Client: The target is nicotinate-nucleotide adenylyltransferase from Gelidibacter, perhaps only one domain of it.

Target sequence: MKAMLIGLSILGFTNLSSAQNLKHNVSYVHMDEIVVSPMKNVSYYNSVYNPYASKEVIMLESDVSNYDVSNSKIFDNTIETYKVWFENTEGSILAVYNKDGELINSVEKFEHARLPESVRLTLKNTYPDWTLNSTVYRVNYFKGIDVKKVYNIQLKRDREKVNLKIDCQGVILRSSD

Starting binder, a minibinder of 63 residues: MKIRELIIENGGSDSLMSRYLDYVNLLYEMYENKKFDEEEAEEVIEELEELADEIFEEEEEEE

The predicted pose of the binder on its target:
């Protein structure tokens, strides 16, 4: 059954514009490479995309979106899920794919994060005498759930530290005091 | 840029990764059964974040 369906697809493909009467195997390989492959896991990419994030964030998320589990060195039809660690100089993404290559979940952690203006304004208005000590950008994606994007921020004043969790709209979600 | 594929031993019991995946599977089951309570899902997502932080810490210490 599988071989018959594959054969029909191949014949239909070569019959398309094969005025050259090319040998089937060669034509199919070249046409596949010429056709722009659709972006994988588009729902993930659209959900996590943040135009204010650094290029390192956006590029790593693109890599997660386009990852092909069939190219895994451990690819096996008996494996239910694939766990892939992506990292660059700014941070890391842990991604969990099902056997069909759909991204089920990912968690991201990026240090030295650039803050959106909304977040910067909240800090200036709420903590004007504090200095920024560290910033971490976190994204938690789960298929079918609204993505969670937060900034973990540590402020410092003299010997005091405050840890904040702030969303992309500048709303303080949690404060350590 | 580095990409590493992580192999799961069957049913590892107490590893950070195994516990992380248990929560992923829990949420995935809730999603497929359409029994989502936003507050309950948020709590599970927070657990995922905490476990992921511990996993990130282990990976950084390995150098």
């Amino acid at each position: 059954m599988k071989a018959m369906l594959i054969g029909l697809s191949i014949l239909g493909f070569t019959n398309l514009s094969s005025a050259q009467n090319l040998k089937h195997n060669v034509s199919y390989v070249h046409m596949d490479e010429i056709v722009v492959s659709p972006m994988k896991n588009v729902s993930y990419y659209n959900s996590v995309y943040n135009p204010y994030a650094s290029k390192e964030v956006i590029m790593l998320e693109s890599d997660v979106s386009n990852y092909d589990v069939s190219n895994s060195k451990i690819f096996d039809n008996t494996i239910e899920t694939y766990k892939v660690w992506f990292e660059n100089t700014e941070g890391s993404i842990l991604a969990v794919y099902n056997k069909d290559g759909e991204l089920i979940n990912s968690v991201e952690k990026f240090e030295h994060a650039r803050l959106p203006e909304s977040v910067r304004l909240t800090l200036k208005n709420t903590y004007p005498d504090w200095t920024l000590n560290s910033t971490v950008y976190r994204v938690n994606y789960f298929k079918g759930i609204d993505v969670k994007k937060v900034y973990n921020i540590q402020l410092k004043r003299d010997r005091e530290k405050v840890n904040l969790k702030i969303d992309c709209q500048g709303v303080i979600l949690r404060s350590s005091d | 840029m580095k990409i590493r594929e992580l192999i799961i031993e069957n049913g590892g019991s107490d590893s950070l990764m195994s516990r992380y995946l248990d929560y992923v599977n829990l949420l995935y089951e809730m999603y497929e059964n359409k029994k989502f309570d936003e507050e309950e899902a948020e709590e599970v997502i927070e657990e995922l974040e905490e476990l992921a932080d511990e996993i990130f810490e282990e990976e950084e210490e390995e150098e």

Every structure and every verdict here is computed: a structure prediction model's view of the interface, not an assay, decides whether an edit counts as better or worse.

Client: The starting binder is the first working design. Take p.Tyr20Phe, in the binder's first helix. Does this variant gain or lose affinity for the target?

Consultant: It is predicted to lose affinity, by a plain margin. In the working design, Tyr20 lies against the target's Leu94 and Val107 and hydrogen-bonds to its Asn105. Phe20 keeps the aromatic ring but has no hydroxyl, so that hydrogen bond cannot form, which is probably the cost. The variant's complex isn't predicted confidently enough to read new contacts. Tyr20 stays.

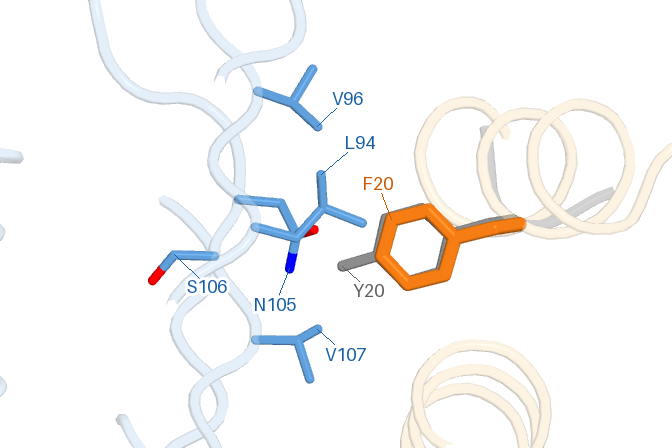
Close-up of p.Tyr20Phe, with the old side chain in gray, the new one in orange and target residues including Leu94, Asn105 and Val107 in blue. In every panel, a dashed line is a polar contact in that particular model; some don't hold up in repeat predictions, and the text doesn't count them.

Client: Next is p.Val24Trp, one helical turn further along. How do you rate it as a modification to binding?

Consultant: Harmful, most likely, and plainly so in the model. Val24 is a small hydrophobic residue resting against the target's Asn105. Tryptophan is far larger, and a likely reason for the loss is that this spot has little room for it. Again there is no trustworthy bound structure to show where the new ring would go. The working design keeps Val24.

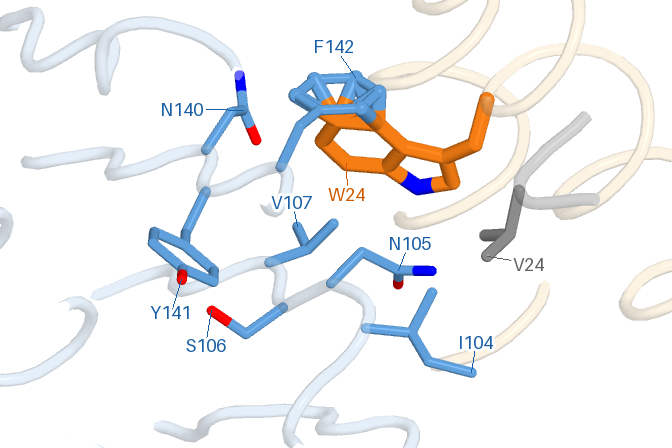
Close-up of p.Val24Trp, with target residues including Asn105, Val107 and Phe142.

Client: Now the second helix: p.Ala52Glu. Is this variant a weaker or stronger partner for the target?

Consultant: Weaker, it appears, and the predicted drop is large. Ala52 touches the target's Val107, a hydrophobic residue. Glutamate is both bigger and charged, and either property could plausibly spoil a close contact with valine. The model doesn't settle on a reliable complex, so the two can't be told apart here. Ala52 is retained.

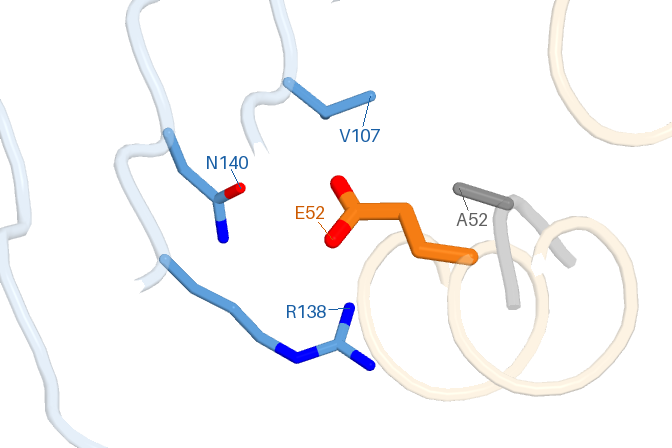
Close-up of p.Ala52Glu, with target residues Val107, Arg138 and Asn140.

Client: Suppose p.Glu5Pro were present, in the binder's short N-terminal strand. Would this become a poorer binder?

Consultant: Yes, a poorer one, by a plain margin in the predictions. Glu5 is well occupied: it hydrogen-bonds to the target's Tyr67 and Ser72 and to the backbone of Lys73. Proline's side chain can make no hydrogen bonds, so those links are presumably what is lost. No dependable structure of the variant is available to check this. Glu5 remains in the working design.

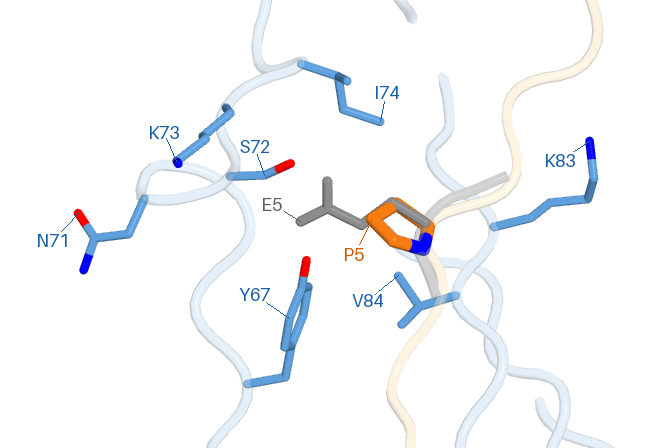
Close-up of p.Glu5Pro, with target residues including Tyr67, Ser72, Lys73 and Ile74.

Client: In what direction, if any, would p.Met17Leu, near the start of the first helix, move binding?

Consultant: Upward, according to the model, and clearly. The contacts don't explain it well. Met17 lies against the target's Leu94, while Leu17 has no lasting contact of its own. Elsewhere, the binder's Ile55 moves from the target's Trp85 to Leu94, and Glu5 no longer rests against Tyr67. That is a rearrangement rather than an obvious gain, so the cause stays open. The working design now carries p.Met17Leu.

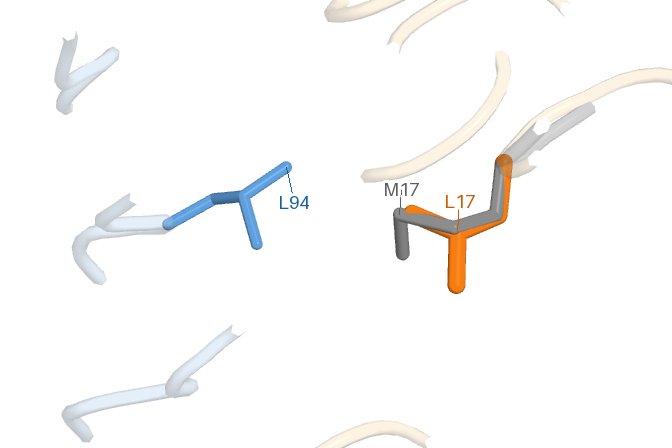
Close-up of p.Met17Leu, with target residue Leu94.

Client: On that design, consider p.Phe56Ala, toward the end of the second helix. Does the variant gain or lose affinity?

Consultant: It gains affinity, the model predicts, by a plain step. Phe56 spreads over the target's Trp85, Ser92, Val107, Glu108 and Lys109; Ala56 keeps only Trp85. In exchange, the binder shifts, and Tyr28 in the first helix now hydrogen-bonds to the backbone of the target's Ile104 and Lys143 and meets Ile145. Perhaps removing the bulky ring lets the helices settle closer to those partners. p.Phe56Ala joins the working design.

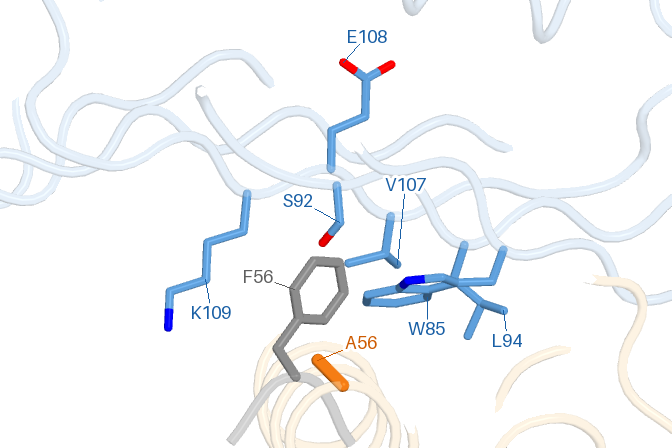
Close-up of p.Phe56Ala, with target residues including Trp85, Ser92, Val107 and Lys109.

Client: What about p.Leu6Phe, just after the N-terminal strand? How do you rate it?

Consultant: Harmful, most likely, to a plain degree. Yet Leu6 and Phe6 look much alike: each pairs backbone to backbone with the target's Lys83 and rests against Lys83 and Trp85. Around them, Ile3 loses the target's Tyr67, and Glu42 loses its salt bridge with Arg174 while Glu46 gains one with Lys165. Phenylalanine's greater size may disturb the neighbors, but the contacts don't prove it. Leu6 stays.

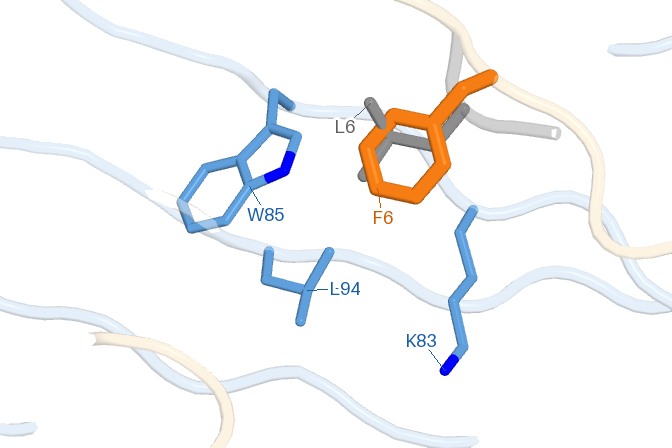
Close-up of p.Leu6Phe, with target residues Lys83, Trp85 and Leu94.

Client: Two edits together now: p.Ile3Met in the strand and p.Val24Glu in the first helix. Is this a weaker or stronger partner?

Consultant: Weaker, it appears, and by a large predicted margin. The binder shifts. Met3 still reaches the target's Tyr67 and Phe86 and adds Val29 and Val84. Val24 had been against Asn105 and Phe142, whereas Glu24 only grazes the target's Leu8 and Ser9. Leu17 and Leu21 also lose Lys83. A charged group replacing a hydrophobic one beside Phe142 is a reasonable suspect, but the pair was never split, so neither edit can be blamed. Neither is kept.

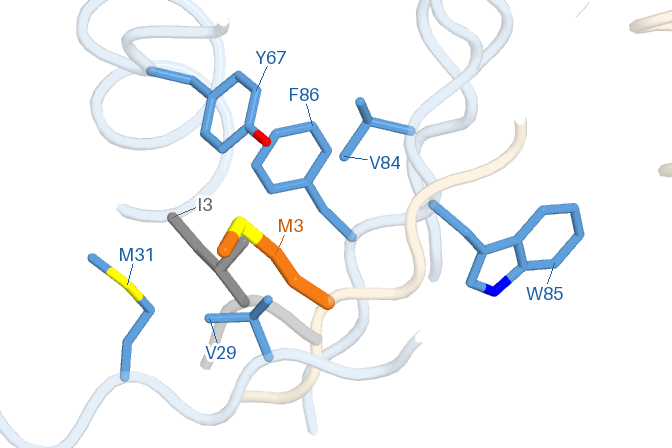
Close-up of p.Ile3Met, with target residues including Val29, Tyr67, Val84 and Phe86.

Client: Suppose p.Glu5Pro returned on the current working design, together with p.Tyr31His in the first helix. A poorer binder?

Consultant: Yes, poorer, and plainly so by prediction. Glu5 gives up its hydrogen bonds to the target's Tyr67 and Ser72, and Pro5 merely rests against Ile74. His31 keeps the contact with Ile145 that Tyr31 had. The lost hydrogen bonds are the likelier reason, in keeping with p.Glu5Pro alone on the starting design, though p.Tyr31His has no test of its own. Both edits are dropped.

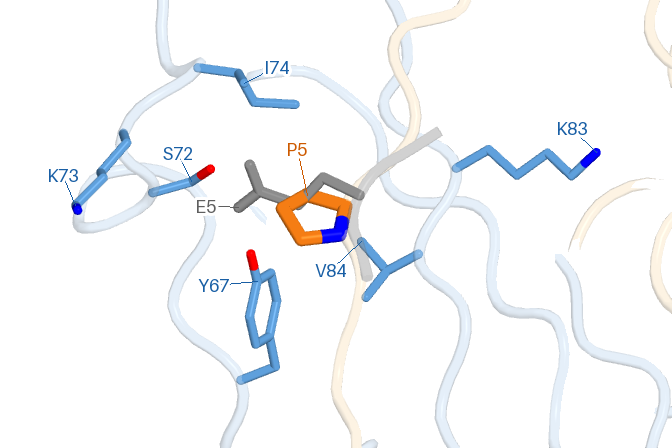
Close-up of p.Glu5Pro in the double variant, with target residues including Tyr67, Ser72 and Ile74.

Client: And p.Glu5Trp at the same position? Which way does binding move?

Consultant: Downward, and the expected fall is large. Trp5 makes only slight contact with the target's Leu5 and Val84, and the hydrogen bonds to Tyr67 and Ser72 are gone. The binder shifts as well. Some contacts appear elsewhere, such as Tyr20 with Val96 and a salt bridge from Glu46 to Lys165, but they don't rescue the variant. A large, mostly hydrophobic ring seems a poor substitute for an acid that can hydrogen-bond here. Glu5 is kept.

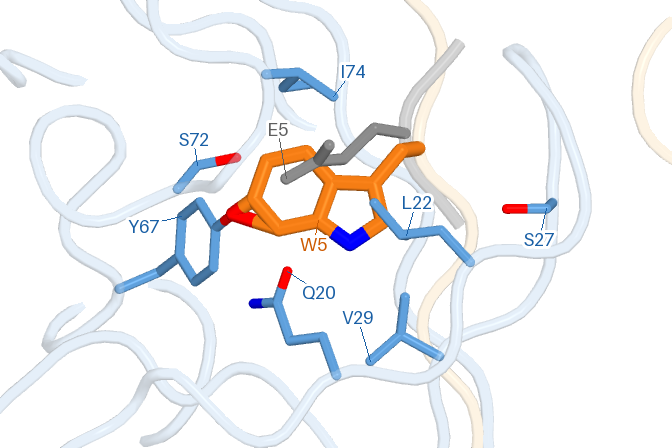
Close-up of p.Glu5Trp, the old binder laid onto the new pose, with target residues including Tyr67, Ser72 and Ile74.

Client: Next, p.Lys2Phe at the beginning of the strand. Does it gain or lose affinity?

Consultant: It loses affinity in the model, by a plain amount. The backbone pairing with the target's Glu87 survives, and Phe2 even rests against that residue. What phenylalanine lacks is lysine's positive charge, which may suit a spot near an acid, although no salt bridge is seen from Lys2. Leu21 also loses its contacts with Lys83 and Val96, for reasons the contacts leave unclear. Lys2 stays.

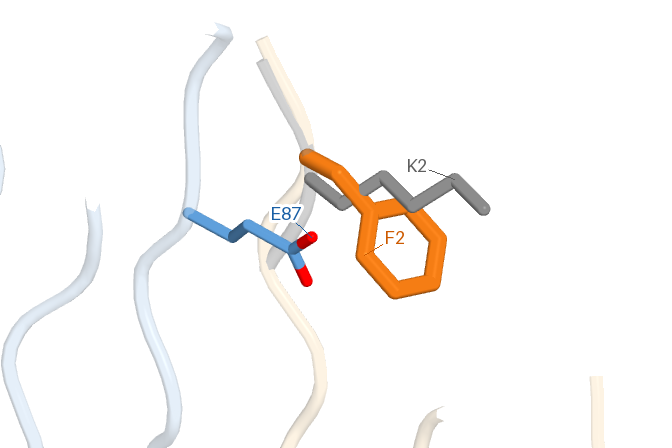
Close-up of p.Lys2Phe, with target residue Glu87.

Client: Now p.Ile45Arg in the second helix. How do you rate it?

Consultant: Beneficial, most likely, by a plain margin. Ile45 touches only the target's Asn140. Arg45 keeps that contact, forms a salt bridge with Asp146 and also lies along Lys148. Pairing a positive side chain with an acid is the probable benefit. Glu46 also picks up a salt bridge with Lys165. The working design takes on p.Ile45Arg.

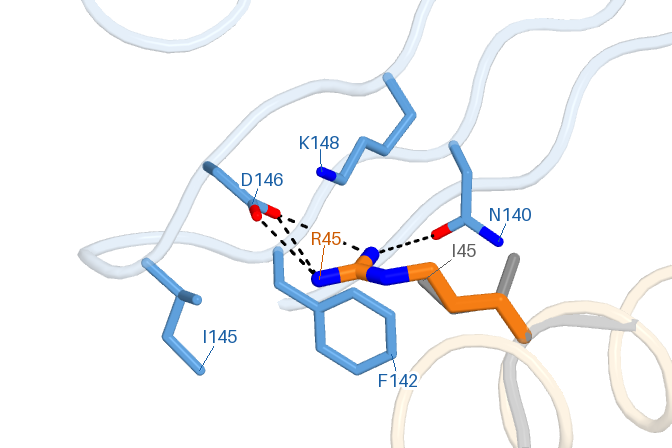
Close-up of p.Ile45Arg, with target residues including Asn140, Asp146 and Lys148.

Client: Another pair: p.Leu21Gln in the first helix and p.Glu46Asp in the second. Weaker or stronger?

Consultant: Weaker, it appears, with a large predicted loss. Leu21 sits against the target's Lys83 and Val96, and Gln21 holds on to neither. Asp46 keeps the salt bridge with Arg174 but not the one with Lys165. The binder shifts, and Tyr28 loses its hydrogen bond to the backbone of Ile104. Swapping a hydrophobic side chain for a polar one beside Val96 could well hurt, but the edits came together and the blame can't be divided. Both are left out.

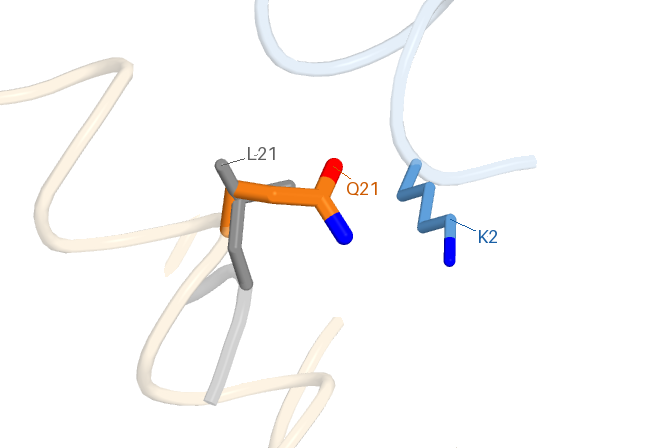
Close-up of p.Leu21Gln, the old binder laid onto the new pose, with target residue Lys2.

Client: Suppose p.Ala52Leu were present. Would this become a poorer binder?

Consultant: Yes, a much poorer one, the model suggests. Ala52 touches Val107, but Leu52 has no lasting target contact, and the binder docks differently altogether. Leucine is hydrophobic, so charge cannot be the objection this time. Size is the simplest reading, and it fits p.Ala52Glu too. Ala52 remains.

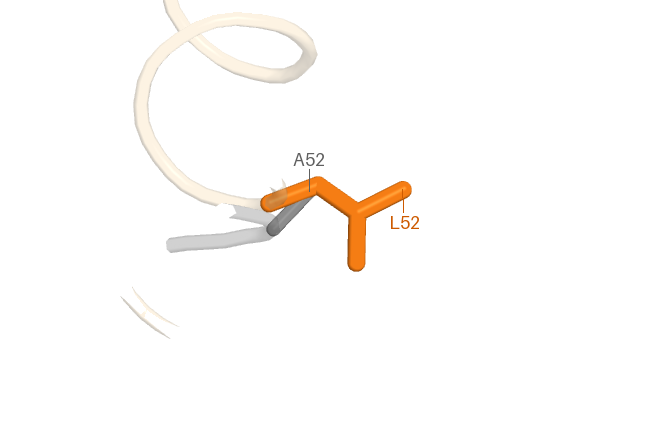
Close-up of p.Ala52Leu, the old binder laid onto the new pose, with no target residue near enough to be drawn.

Client: p.Arg45Asn and p.Ala52Gln, both in the second helix: which way does binding move?

Consultant: Downward, and far, by prediction. Asn45 loses the salt bridge with the target's Asp146 and ends up against Met4. Gln52 leaves Val107 and hydrogen-bonds to the backbone of Ser9. The binder has shifted, and Tyr20 loses both Asn105 and Val107. Losing the charge at 45 and adding bulk at 52 are both plausible causes, but this pair can't rank them. Arg45 and Ala52 are kept.

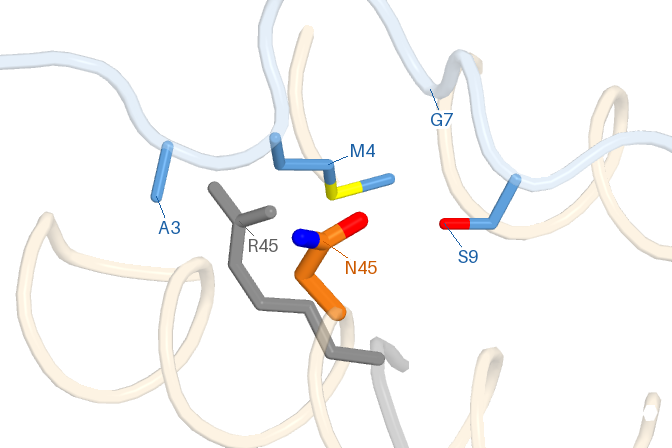
Close-up of p.Arg45Asn, the old binder laid onto the new pose, with target residues Ala3, Met4, Gly7 and Ser9.

Client: Next, p.Met1Val at the N-terminus with p.Leu48Ile in the second helix. Gain or loss of affinity?

Consultant: A gain, plain in size, is what the model expects. The contacts give little reason for it. Met1 rests against the target's Leu60, while Val1 has only faint contact there and with Asp63, Glu87 and Asn88. Ile48 meets Phe142 just as Leu48 did, and Arg45 loses Asn140. Which edit helps, or whether both do, is unknown. The working design adopts the two together.

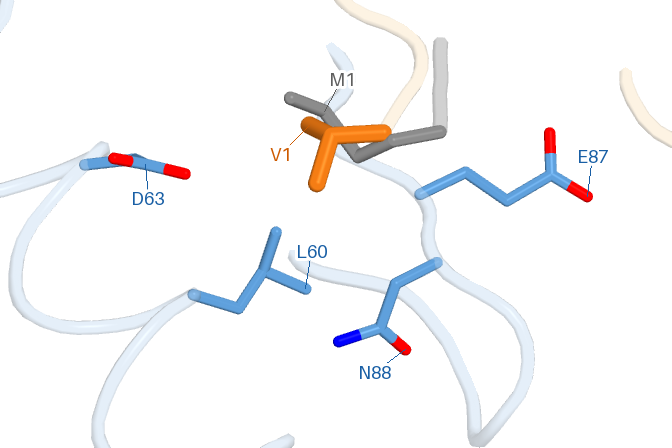
Close-up of p.Met1Val, with target residues Leu60, Asp63, Glu87 and Asn88.

Client: p.Leu6Phe again, now on this updated design. How do you rate it?

Consultant: Harmful, most likely, and again by a plain margin. Phe6 keeps the backbone pairing with Lys83 and the contacts with Lys83 and Trp85, and even adds Val84. Meanwhile Tyr20 loses its contact with Asn105. As before, the larger ring may be upsetting its surroundings, since its own contacts look sound. Leu6 is retained.

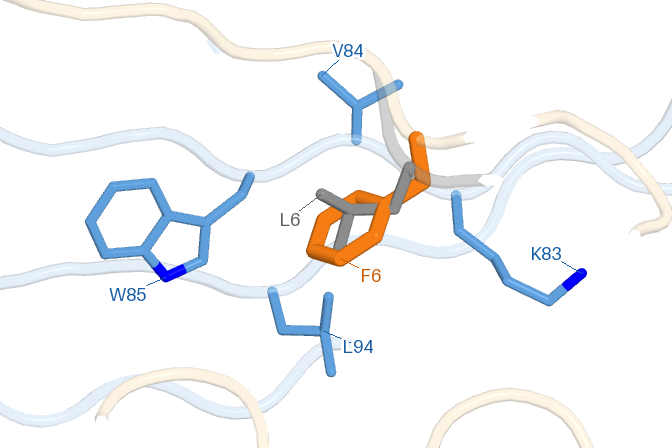
Close-up of p.Leu6Phe on the updated design, with target residues Lys83, Val84, Trp85 and Leu94.

Client: And p.Arg45Tyr: a weaker or stronger partner?

Consultant: Weaker, it appears, by a large predicted margin. Tyr45 touches more of the target, namely Asn140, Phe142 and Lys148, but it cannot form Arg45's salt bridge with Asp146. That missing charge pair is the likeliest cause, even though arginine also sits near the like-charged Lys148. Tyr20 loses Asn105 and Leu21 loses Lys83 as well. Arg45 stays.

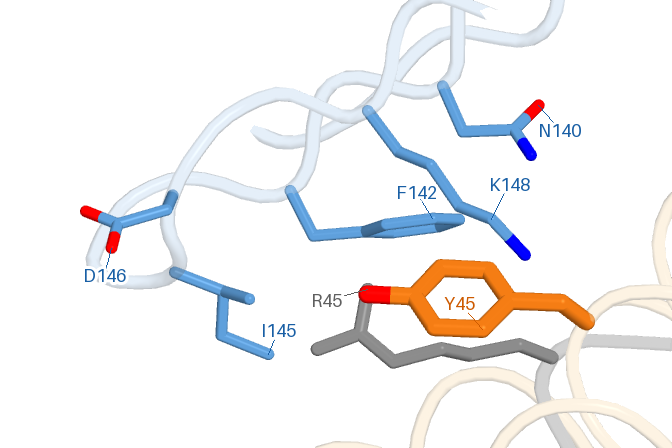
Close-up of p.Arg45Tyr, with target residues including Asn140, Phe142, Asp146 and Lys148.

Client: Which design is the overall best, then?

Consultant: The working design as it now stands, with p.Met1Val, p.Met17Leu, p.Ile45Arg, p.Leu48Ile and p.Phe56Ala. It is predicted to be far better than the starting binder, with a confidently modelled interface.

Best design: VKIRELIIENGGSDSLLSRYLDYVNLLYEMYENKKFDEEEAEEVREEIEELADEIAEEEEEEE

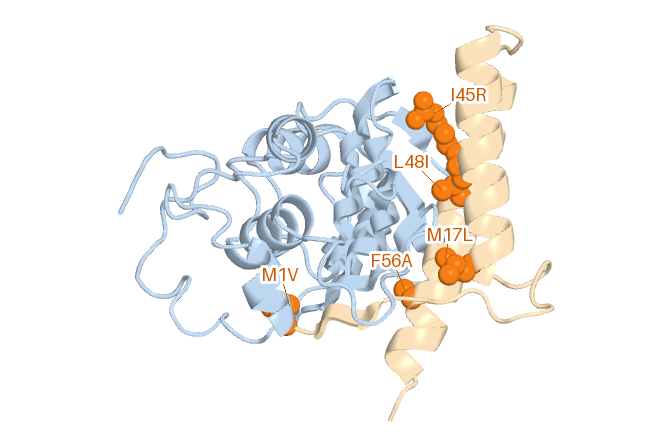
The whole final complex, target in pale blue and binder in pale orange, with the side chains that differ from the start as orange spheres.

Client: So what does this target want from a binder?

Consultant: The predictions favor a strand at residues 2 to 6 that pairs backbone to backbone with the target's Lys83, Trp85 and Glu87. Within it, position 5 needs an acid that can hydrogen-bond to Tyr67 and Ser72; proline and tryptophan both do worse. Leucine beats phenylalanine at 6 on two backgrounds, and lysine beats phenylalanine at 2.

The first helix should offer Tyr20, hydroxyl included, to Asn105, and Tyr28 to the backbone of Ile104 and Lys143. Between them, Leu21 and Val24 give a hydrophobic face toward Val96 and Phe142. Tryptophan at 24 is predicted to hurt; the polar or charged swaps at 21 and 24 were seen only in pairs, so the case against them is weaker.

In the second helix, keep 52 as small as alanine, and put a positive charge at 45 to meet Asp146. Alanine is also preferred to phenylalanine at 56. Acids at 46, 49 and 53 face Arg174 and Arg138, a sensible charge match, though no edit tests them singly.

Above all, avoid judging an edit by how much it touches. Phe56 touched more than Ala56, and Tyr45 more of the target than Arg45, yet the model prefers the alanine and the arginine.